Target, an E3 ubiquitin protein ligase from Pancrustacea (possibly one domain): MEEYQSQIGEAQTLLGEKTAALERENFRLRRVQEEVAALRRRLERAQRMELAGTADEVLQEEVREYKEQLTCPSCKVKKKDAVLTKCFHVFCFDCLRTRYETRQRKCPKCNAAFGANDYHRLYLS

Starting design, an 87-residue minibinder: EEERRRQERALEELERRFEEAFLDAREAAERYGGIGGFSLRDIAILALDRMGDEAEEAFPEVPPSEEAREAMAELALRFIDRFNEER

This is the structural model for those sequences.
């Protein structure tokens, strides 16, 4: 009897360790995938700047990139206006509120858990 | 231990980058405000999004610990307060 309980405890510990290791590898994989995407965008911009003949074309490319970054990546419709303070990722408030109310309380981008006090509307005027 | 020290170094670097992001956002607002129609609010949002990317860079192999995430939340709230006051 005691031997079986010990074996179960060891198996549960091993499962927990492997689960944590898997989560760490998934985090690293997501990080690498995002870095590759960022580097690809930088390469494309550099190639366009090499072909661009004026400073105005460079500025227009930067403006276009910034406008793209202002849109909530979760719904892809509304502008960003809320932040998750424990990972700094920004979304529209409605997306974060809905995820909190439906108990899907993890960041849409990095899967970090958030609570009621971890998302804040940005009231910048 | 070594992992704890790594987490602490990452937080110190992130705090330094917060100060840089604040200053960069103010400079960007002056540069792009007339060209693209960006408000200071828009630039502050872009700065926060950049900080999210840099936070991921600061923790390349393991995610932030719970203690690190609470420190990150404090930094984020100070950043928000500074923009609300400096605007």
């Amino acid at each position: 009897m005691e031997e079986y309980q010990s074996q179960i405890g060891e198996a549960q510990t091993l499962l927990g360790e492997k689960t944590a290791a898997l989560e760490r590898e998934n985090f690293r994989l997501r990080r690498v995938q995002e870095e590759v995407a960022a580097l690809r965008r930088r390469l494309e911009r550099a190639q366009r700047m090499e072909l661009a003949g004026t400073a105005d074309e460079v500025l227009q490319e930067e403006v276009r990139e910034y406008k793209e970054q202002l849109t909530c990546p979760s719904c892809k419709v509304k502008k960003k206006d809320a932040v998750l303070t424990k990972c700094f990722h920004v979304f529209c408030f409605d997306c974060l509120r809905t995820r909190y109310e439906t108990r899907q309380r993890k960041c849409p981008k990095c899967n970090a858990a958030f609570g009621a006090n971890d998302y804040h509307r940005l009231y910048l005027s | 231990e070594e992992e704890r020290r790594r987490q602490e170094r990452a937080l110190e670097e992130l705090e330094r980058r917060f100060e840089e992001a604040f200053l960069d956002a103010r400079e960007a607002a002056e540069r792009y405000g007339g060209i693209g129609g960006f408000s200071l609010r828009d630039i502050a949002i872009l700065a926060l999004d950049r900080m999210g990317d840099e936070a991921e860079e600061a923790f390349p192999e393991v995610p932030p610990s719970e203690e690190a995430r609470e420190a990150m939340a404090e930094l984020a709230l100070r950043f928000i307060d500074r923009f609300n006051e400096e605007r």

The site spans a target helix bearing L59, Y66 and L70, a strand-and-loop patch around T85, K86 and F88, and the C-terminal stretch from H120 onward. Binder helix 2 crosses the site, flanked by helices 1 and 3. All structures and binding changes come from a computational model, and none is measured. Each step is compared with the template, the best design so far.

## Step 1: G36 and R87

Introducing G36→F and R87→Q leaves predicted affinity about unchanged. The loop phenylalanine rests against target V63, while glutamine gives up the contact with target L124 and the hydrogen bond to S125. Binder Y32 also loses contacts, so gains and losses may cancel. Neither substitution is kept.

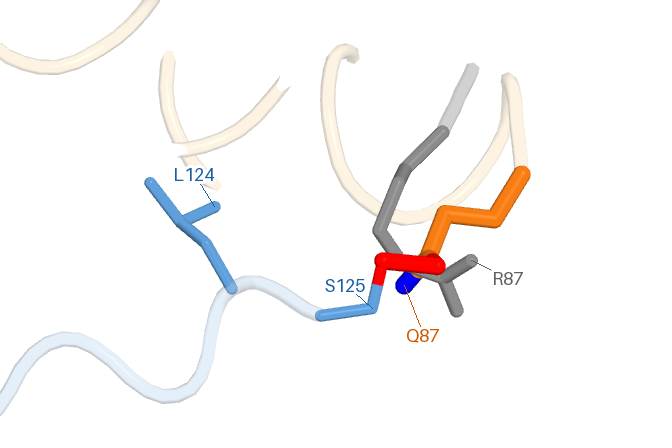
R87→Q beside target L124 and S125, with the old side chain gray, the new one orange and target residues blue. Throughout, dashed lines are the polar contacts of just the one model drawn; the description keeps to bonds found in a majority of the models.

## Step 2: L14, D49 and R87

The L14→N, D49→S, R87→A variant is predicted to reduce affinity. Asparagine leaves target F88, serine replaces a salt bridge to target K80 with a hydrogen bond, and alanine only grazes target S125. Any of these losses could contribute, and the template stands.

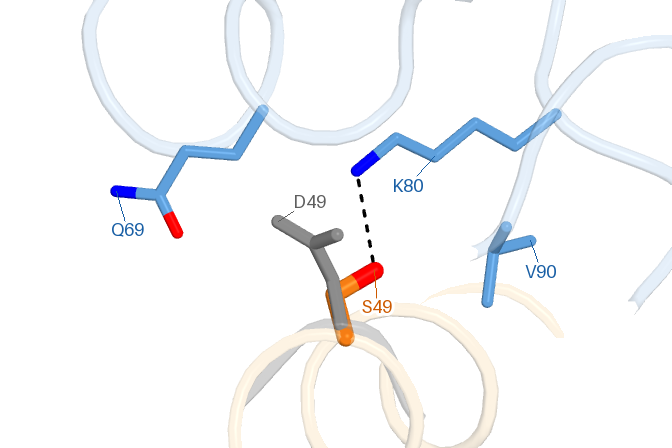
D49→S with target Q69, K80 and V90.

## Step 3: F18 and L77

Scoring F18→Y with L77→E suggests essentially unchanged binding. In helix 1, tyrosine loses the contact with target F88; in helix 3, glutamate withdraws from target T85 and H120. These contacts appear dispensable here, but neither substitution is adopted.

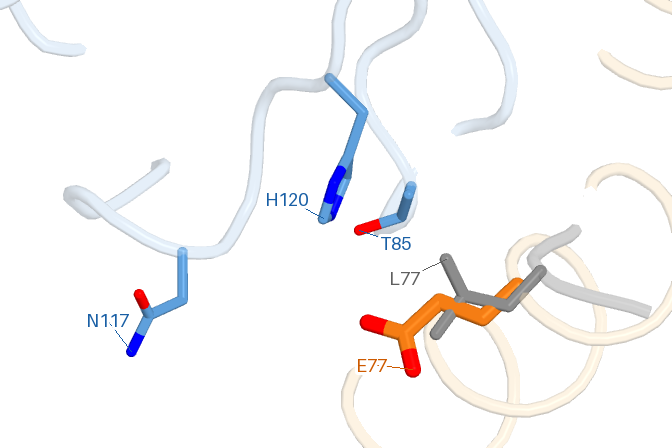
L77→E with target T85, N117 and H120.

## Step 4: I45, A76 and R87

With I45→R, A76→P and R87→E in place, the target is predicted to be engaged less well. Arginine still touches target L70 but brings a like charge near K79. Proline, a poor fit within a helix, leaves target T85 and F88, and glutamate has no stable partner. The pose shifts, and the variant is dropped.

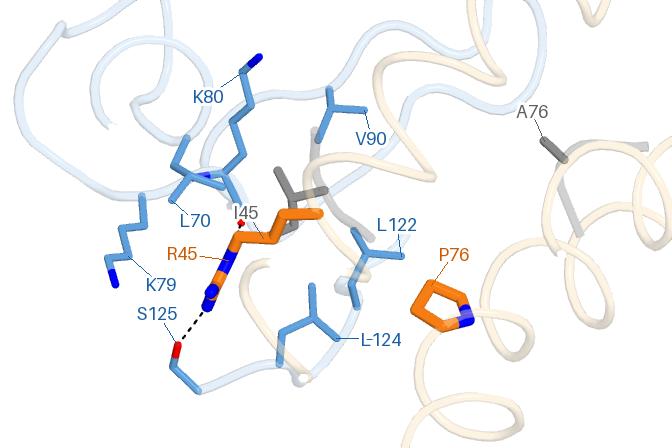
I45→R and A76→P with target L70, K79, K80, V90, L122, L124 and S125.

## Step 5: Y32 and L48

Modeling suggests that, upon Y32→I and L48→R, the binder loses much of its affinity. No reliable pose emerges, so the explanation is tentative. In the template, Y32 lies against target L59 and Y66 and hydrogen-bonds to E62, which isoleucine's side chain cannot do. L48 meets target V90 and L122, a nonpolar surface ill-suited to arginine. Both substitutions are discarded.

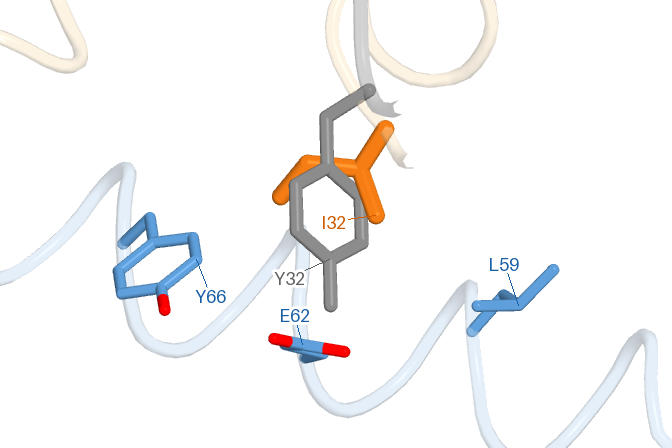
Y32→I with target L59, E62 and Y66.

## Step 6: R41 and R87

If we introduce R41→G and R87→Q, we see tighter predicted binding. Both arginines had touched target L124 and hydrogen-bonded to the target's C-terminal end; their replacements hardly reach it. These lost contacts do not explain the gain. R87→Q brought no benefit in step 1, which hints at a role for G41 without isolating it. This variant becomes the template.

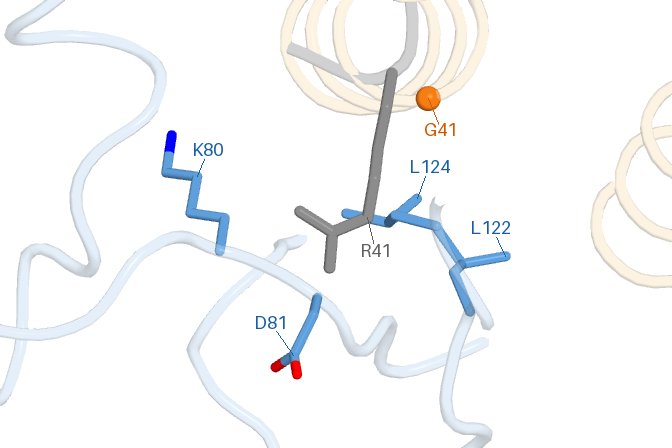
R41→G with target K80, D81, L122 and L124.

## Step 7: P63 and L77

Introducing P63→K and L77→Y decreases predicted affinity. The loop lysine loses proline's contact with target F27, whereas tyrosine stays on target T85 and H120 and adds a hydrogen bond to H120. The loop change may outweigh that bond. The template is retained.

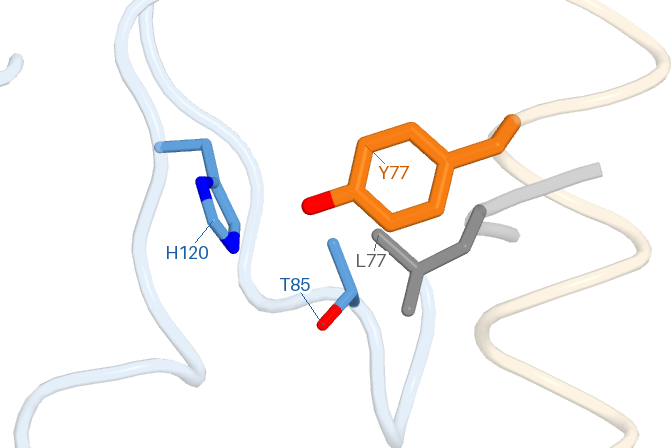
L77→Y with target T85 and H120.

## Step 8: F38 and N84

The F38→L, N84→R variant is predicted to enhance affinity greatly. Leucine keeps the loop on target Y66 but releases L70. Where asparagine had no lasting contact, arginine reaches from helix 3 to hydrogen-bond with the backbone of target R121 and L122 and lie against Y123. Binder D49 also gains contacts with target H89 and V90. The new backbone bonds plausibly help, and both substitutions enter the template.

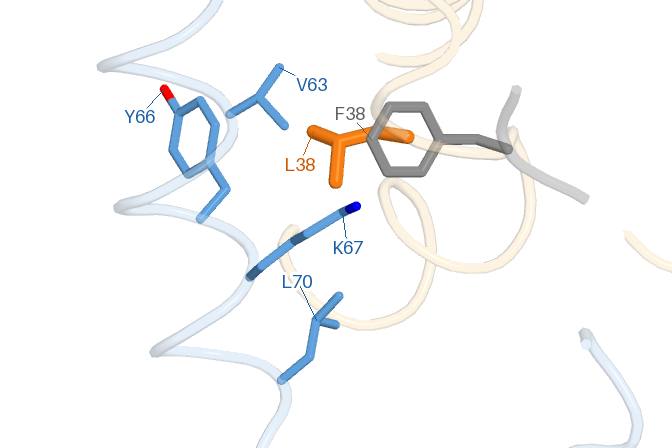
F38→L with target V63, Y66, K67 and L70.

## Step 9: R69 and A73

Scoring R69→Q with A73→R suggests much poorer binding. Glutamine still hydrogen-bonds to target K86, but no longer to its backbone. The bulky R73 touches target T85 without alanine's backbone-to-backbone bond. Helix 3 probably sits less closely on this loop, and the pair is rejected.

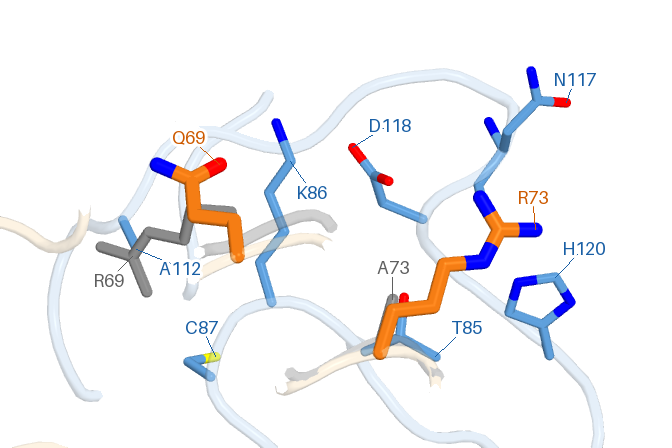
A73→R and R69→Q with target T85, K86, C87, A112, N117, D118 and H120.

## Step 10: D24 and F59

With D24→E and F59→Q in place, the target is predicted to be engaged about equally well. Neither position contacts the target consistently, before or after, and changes elsewhere run both ways. The template stays.

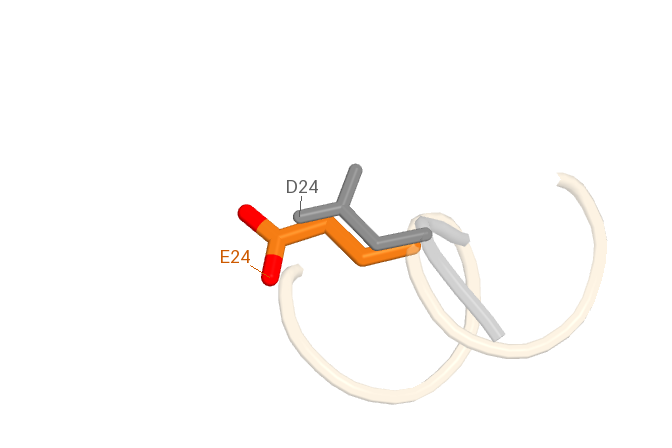
D24→E, with no target residue near enough to draw.

## Step 11: R69 and A76

Modeling suggests that, upon R69→Q and A76→L, the binder loses affinity. Glutamine touches target K86 without a hydrogen bond. Leucine adds target V83 to alanine's contacts with T85 and F88, but binder L48 loses V83 and V90. The larger side chain may displace its neighbor, and neither change is kept.

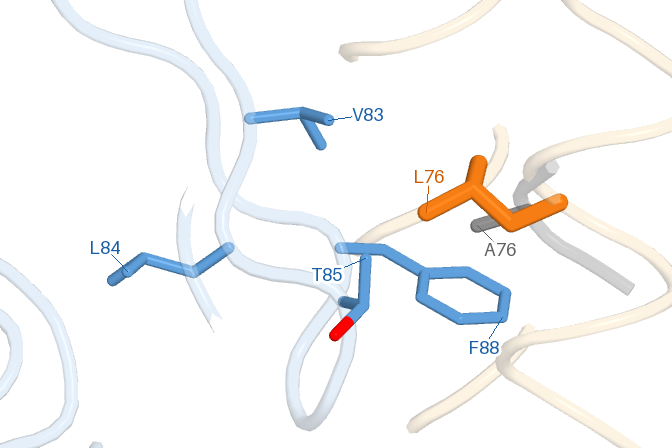
A76→L with target V83, L84, T85 and F88.

## Step 12: A55, A73 and A76

If we introduce A55→L, A73→R and A76→L, we see looser predicted binding. Each reaches further than alanine: L55 to target C87, R73 to hydrogen bonds with target T85, H120 and N117, and L76 to target V83. However, the backbone-to-backbone bond at 73 disappears, as do contacts of binder I45 and D49. Added bulk seems to disturb the fit, and the alanines remain.

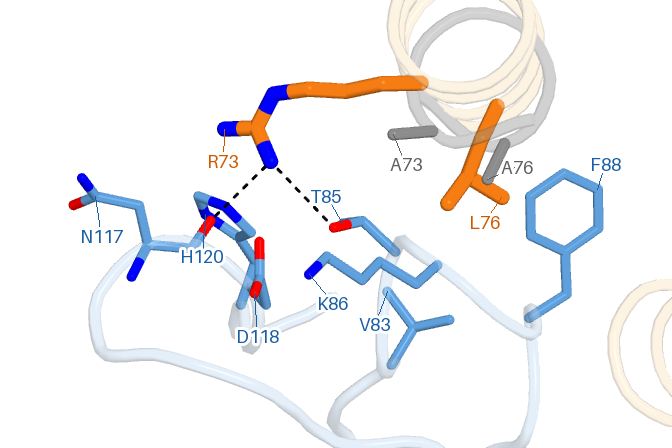
A73→R and A76→L with target V83, T85, K86, F88, N117, D118 and H120.

## Step 13: L46 and F59

Introducing L46→I and F59→Q leaves predicted affinity much the same. Isoleucine preserves leucine's contacts with target Y66, Q69 and L70, as suits a similarly sized nonpolar residue, and position 59 remains off the interface. The template is unchanged.

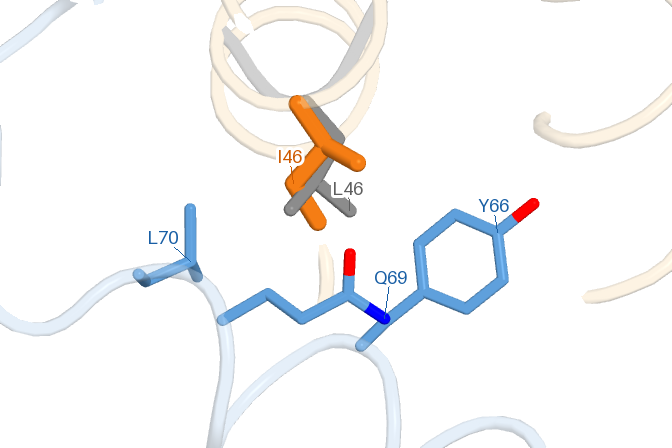
L46→I with target Y66, Q69 and L70.

## Step 14: L46 and G52

The L46→R, G52→K variant is predicted to reduce affinity sharply. Arginine loses target L70, and lysine presses against target F88 and H89, which glycine only brushed. Binder D49 loses its bond to the target V90 backbone. Long, charged side chains probably fit this face of helix 2 poorly, and both are dropped.

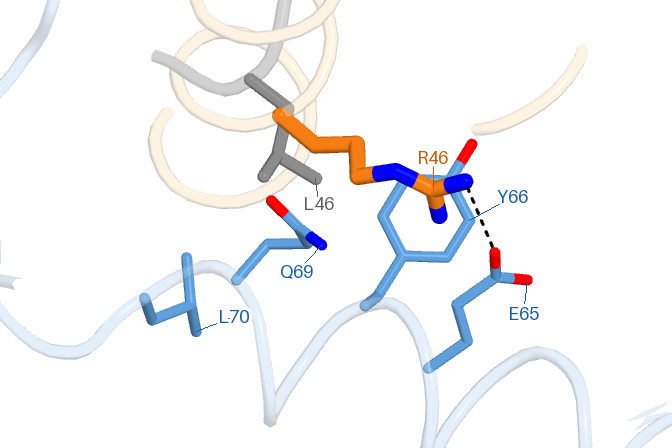
L46→R with target E65, Y66, Q69 and L70.

## Step 15: E56 and E70

Scoring E56→R with E70→K suggests far poorer binding. Arginine hydrogen-bonds to target H89 but loses glutamate's packing against H89 and C110. Lysine forfeits the salt bridge to target K86, whose charge it now shares. Charge reversal is a likely cause, and both glutamates stay.

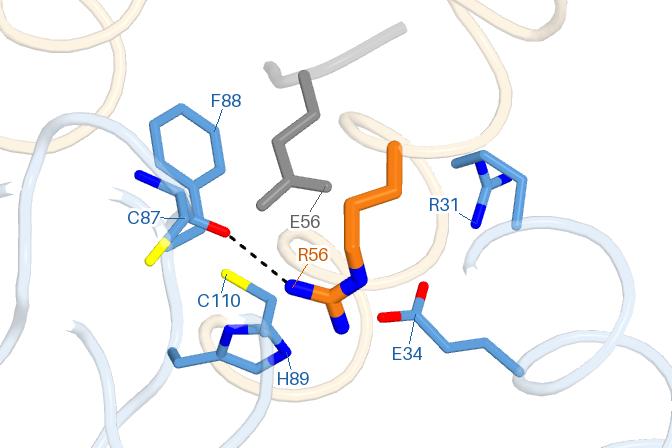
E56→R with target R31, E34, C87, F88, H89 and C110.

## Step 16: I35, L75 and I80

With I35→E, L75→R and I80→L in place, the target is predicted to be engaged far less well. The loop glutamate leaves the nonpolar target L59 and V63, position 75 still has no partner, and L80 stays on target L122. Backbone hydrogen bonds to target K86 and H89 also vanish. The cause is unresolved, and the template stands.

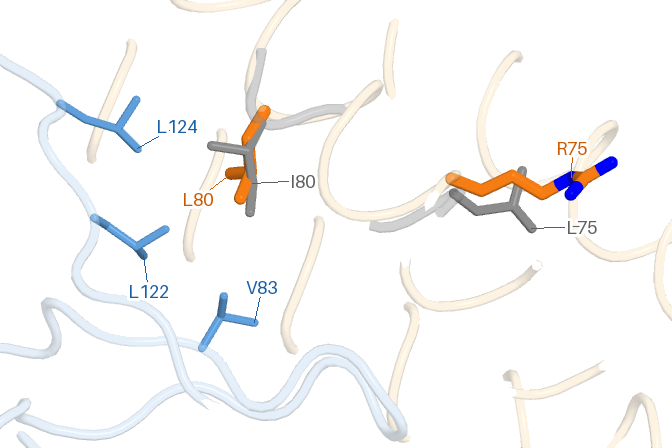
I80→L and L75→R with target V83, L122 and L124.

## Step 17: L38 and R84

Modeling suggests that, upon L38→A and R84→M, the binder loses a great deal of affinity. Alanine scarcely reaches target Y66, and methionine cannot make arginine's hydrogen bonds to the target R121 and L122 backbone. This supports the importance of the step 8 positions without separating them. L38 and R84 are retained.

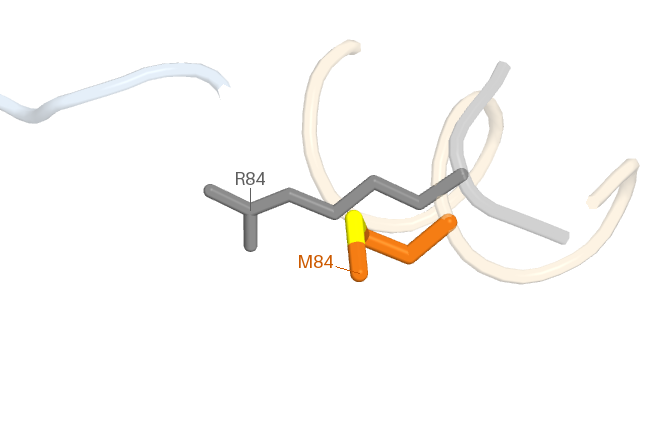
R84→M, with the old binder laid onto the new pose and no target residue near enough to draw.

## Step 18: I35, G52 and F83

If we introduce I35→L, G52→A and F83→I, we see tighter predicted binding. Alanine settles against target F88 and H89, and isoleucine against target L124, where their predecessors made only glancing contact. These compact nonpolar groups may improve the fit. L35 leaves target L59 and V63, so that loss alone is unlikely to explain step 16. All three enter the template.

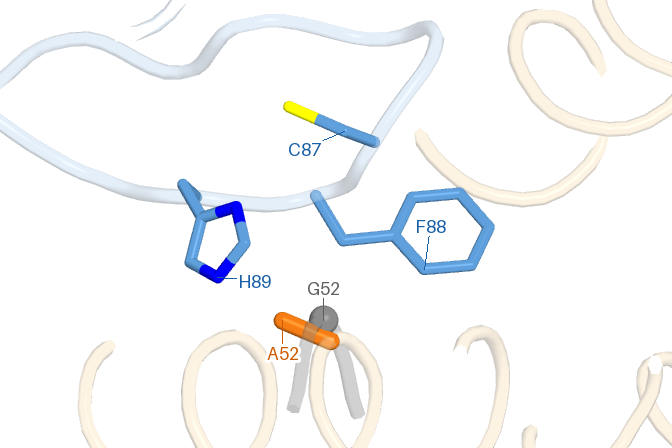
G52→A with target C87, F88 and H89.

## Step 19: L14 and M72

Introducing L14→I and M72→I greatly decreases predicted affinity. Position 14 loses its marginal contact with target F88, while position 72 keeps its own. Binder F18 leaves F88, and binder E70 loses its salt bridge to target K86. Branching close to the backbone may disturb how the helices seat, and the pair is rejected.

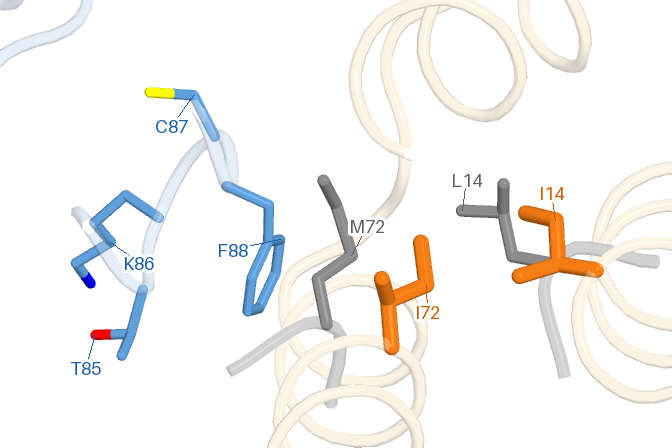
M72→I and L14→I with target T85, K86, C87 and F88.

## The final design

The best design is the step 18 variant, carrying I35→L, F38→L, R41→G, G52→A, F83→I, N84→R and R87→Q. It is predicted to bind far better than the start, with a confidently modeled interface.

Final sequence: EEERRRQERALEELERRFEEAFLDAREAAERYGGLGGLSLGDIAILALDRMADEAEEAFPEVPPSEEAREAMAELALRFIDRIREEQ

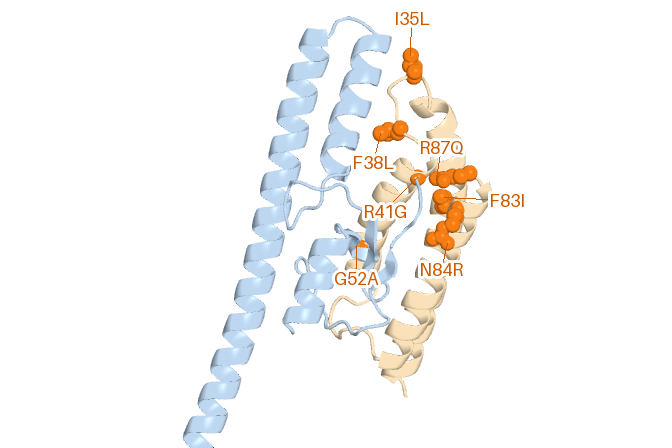
The final complex, with the target pale blue, the binder pale orange and side chains that differ from the start as orange spheres.

## What the target wants

Because substitutions were always combined, preferences at single positions are inferences. Along the target helix, the predictions favor binder Y32 against L59, E62 and Y66, leucine at 38 against Y66, and leucine or isoleucine at 46 beside L70. Nonpolar binder I45, L48, I80 and I83 cover target V90, L122 and L124. Around target T85 and F88, the favored surface is small alanines at 52, 55, 73 and 76, bordered by F18 and M72.

The favored polar contacts are binder D49 and E70 opposite target K80 and K86, and binder R69 and R84 reaching the target backbone at K86 and L122. The predictions argue against long, positively charged side chains at 45, 46, 48 and 52, bulk or proline in place of the interface alanines, and charge reversal at 56 and 70.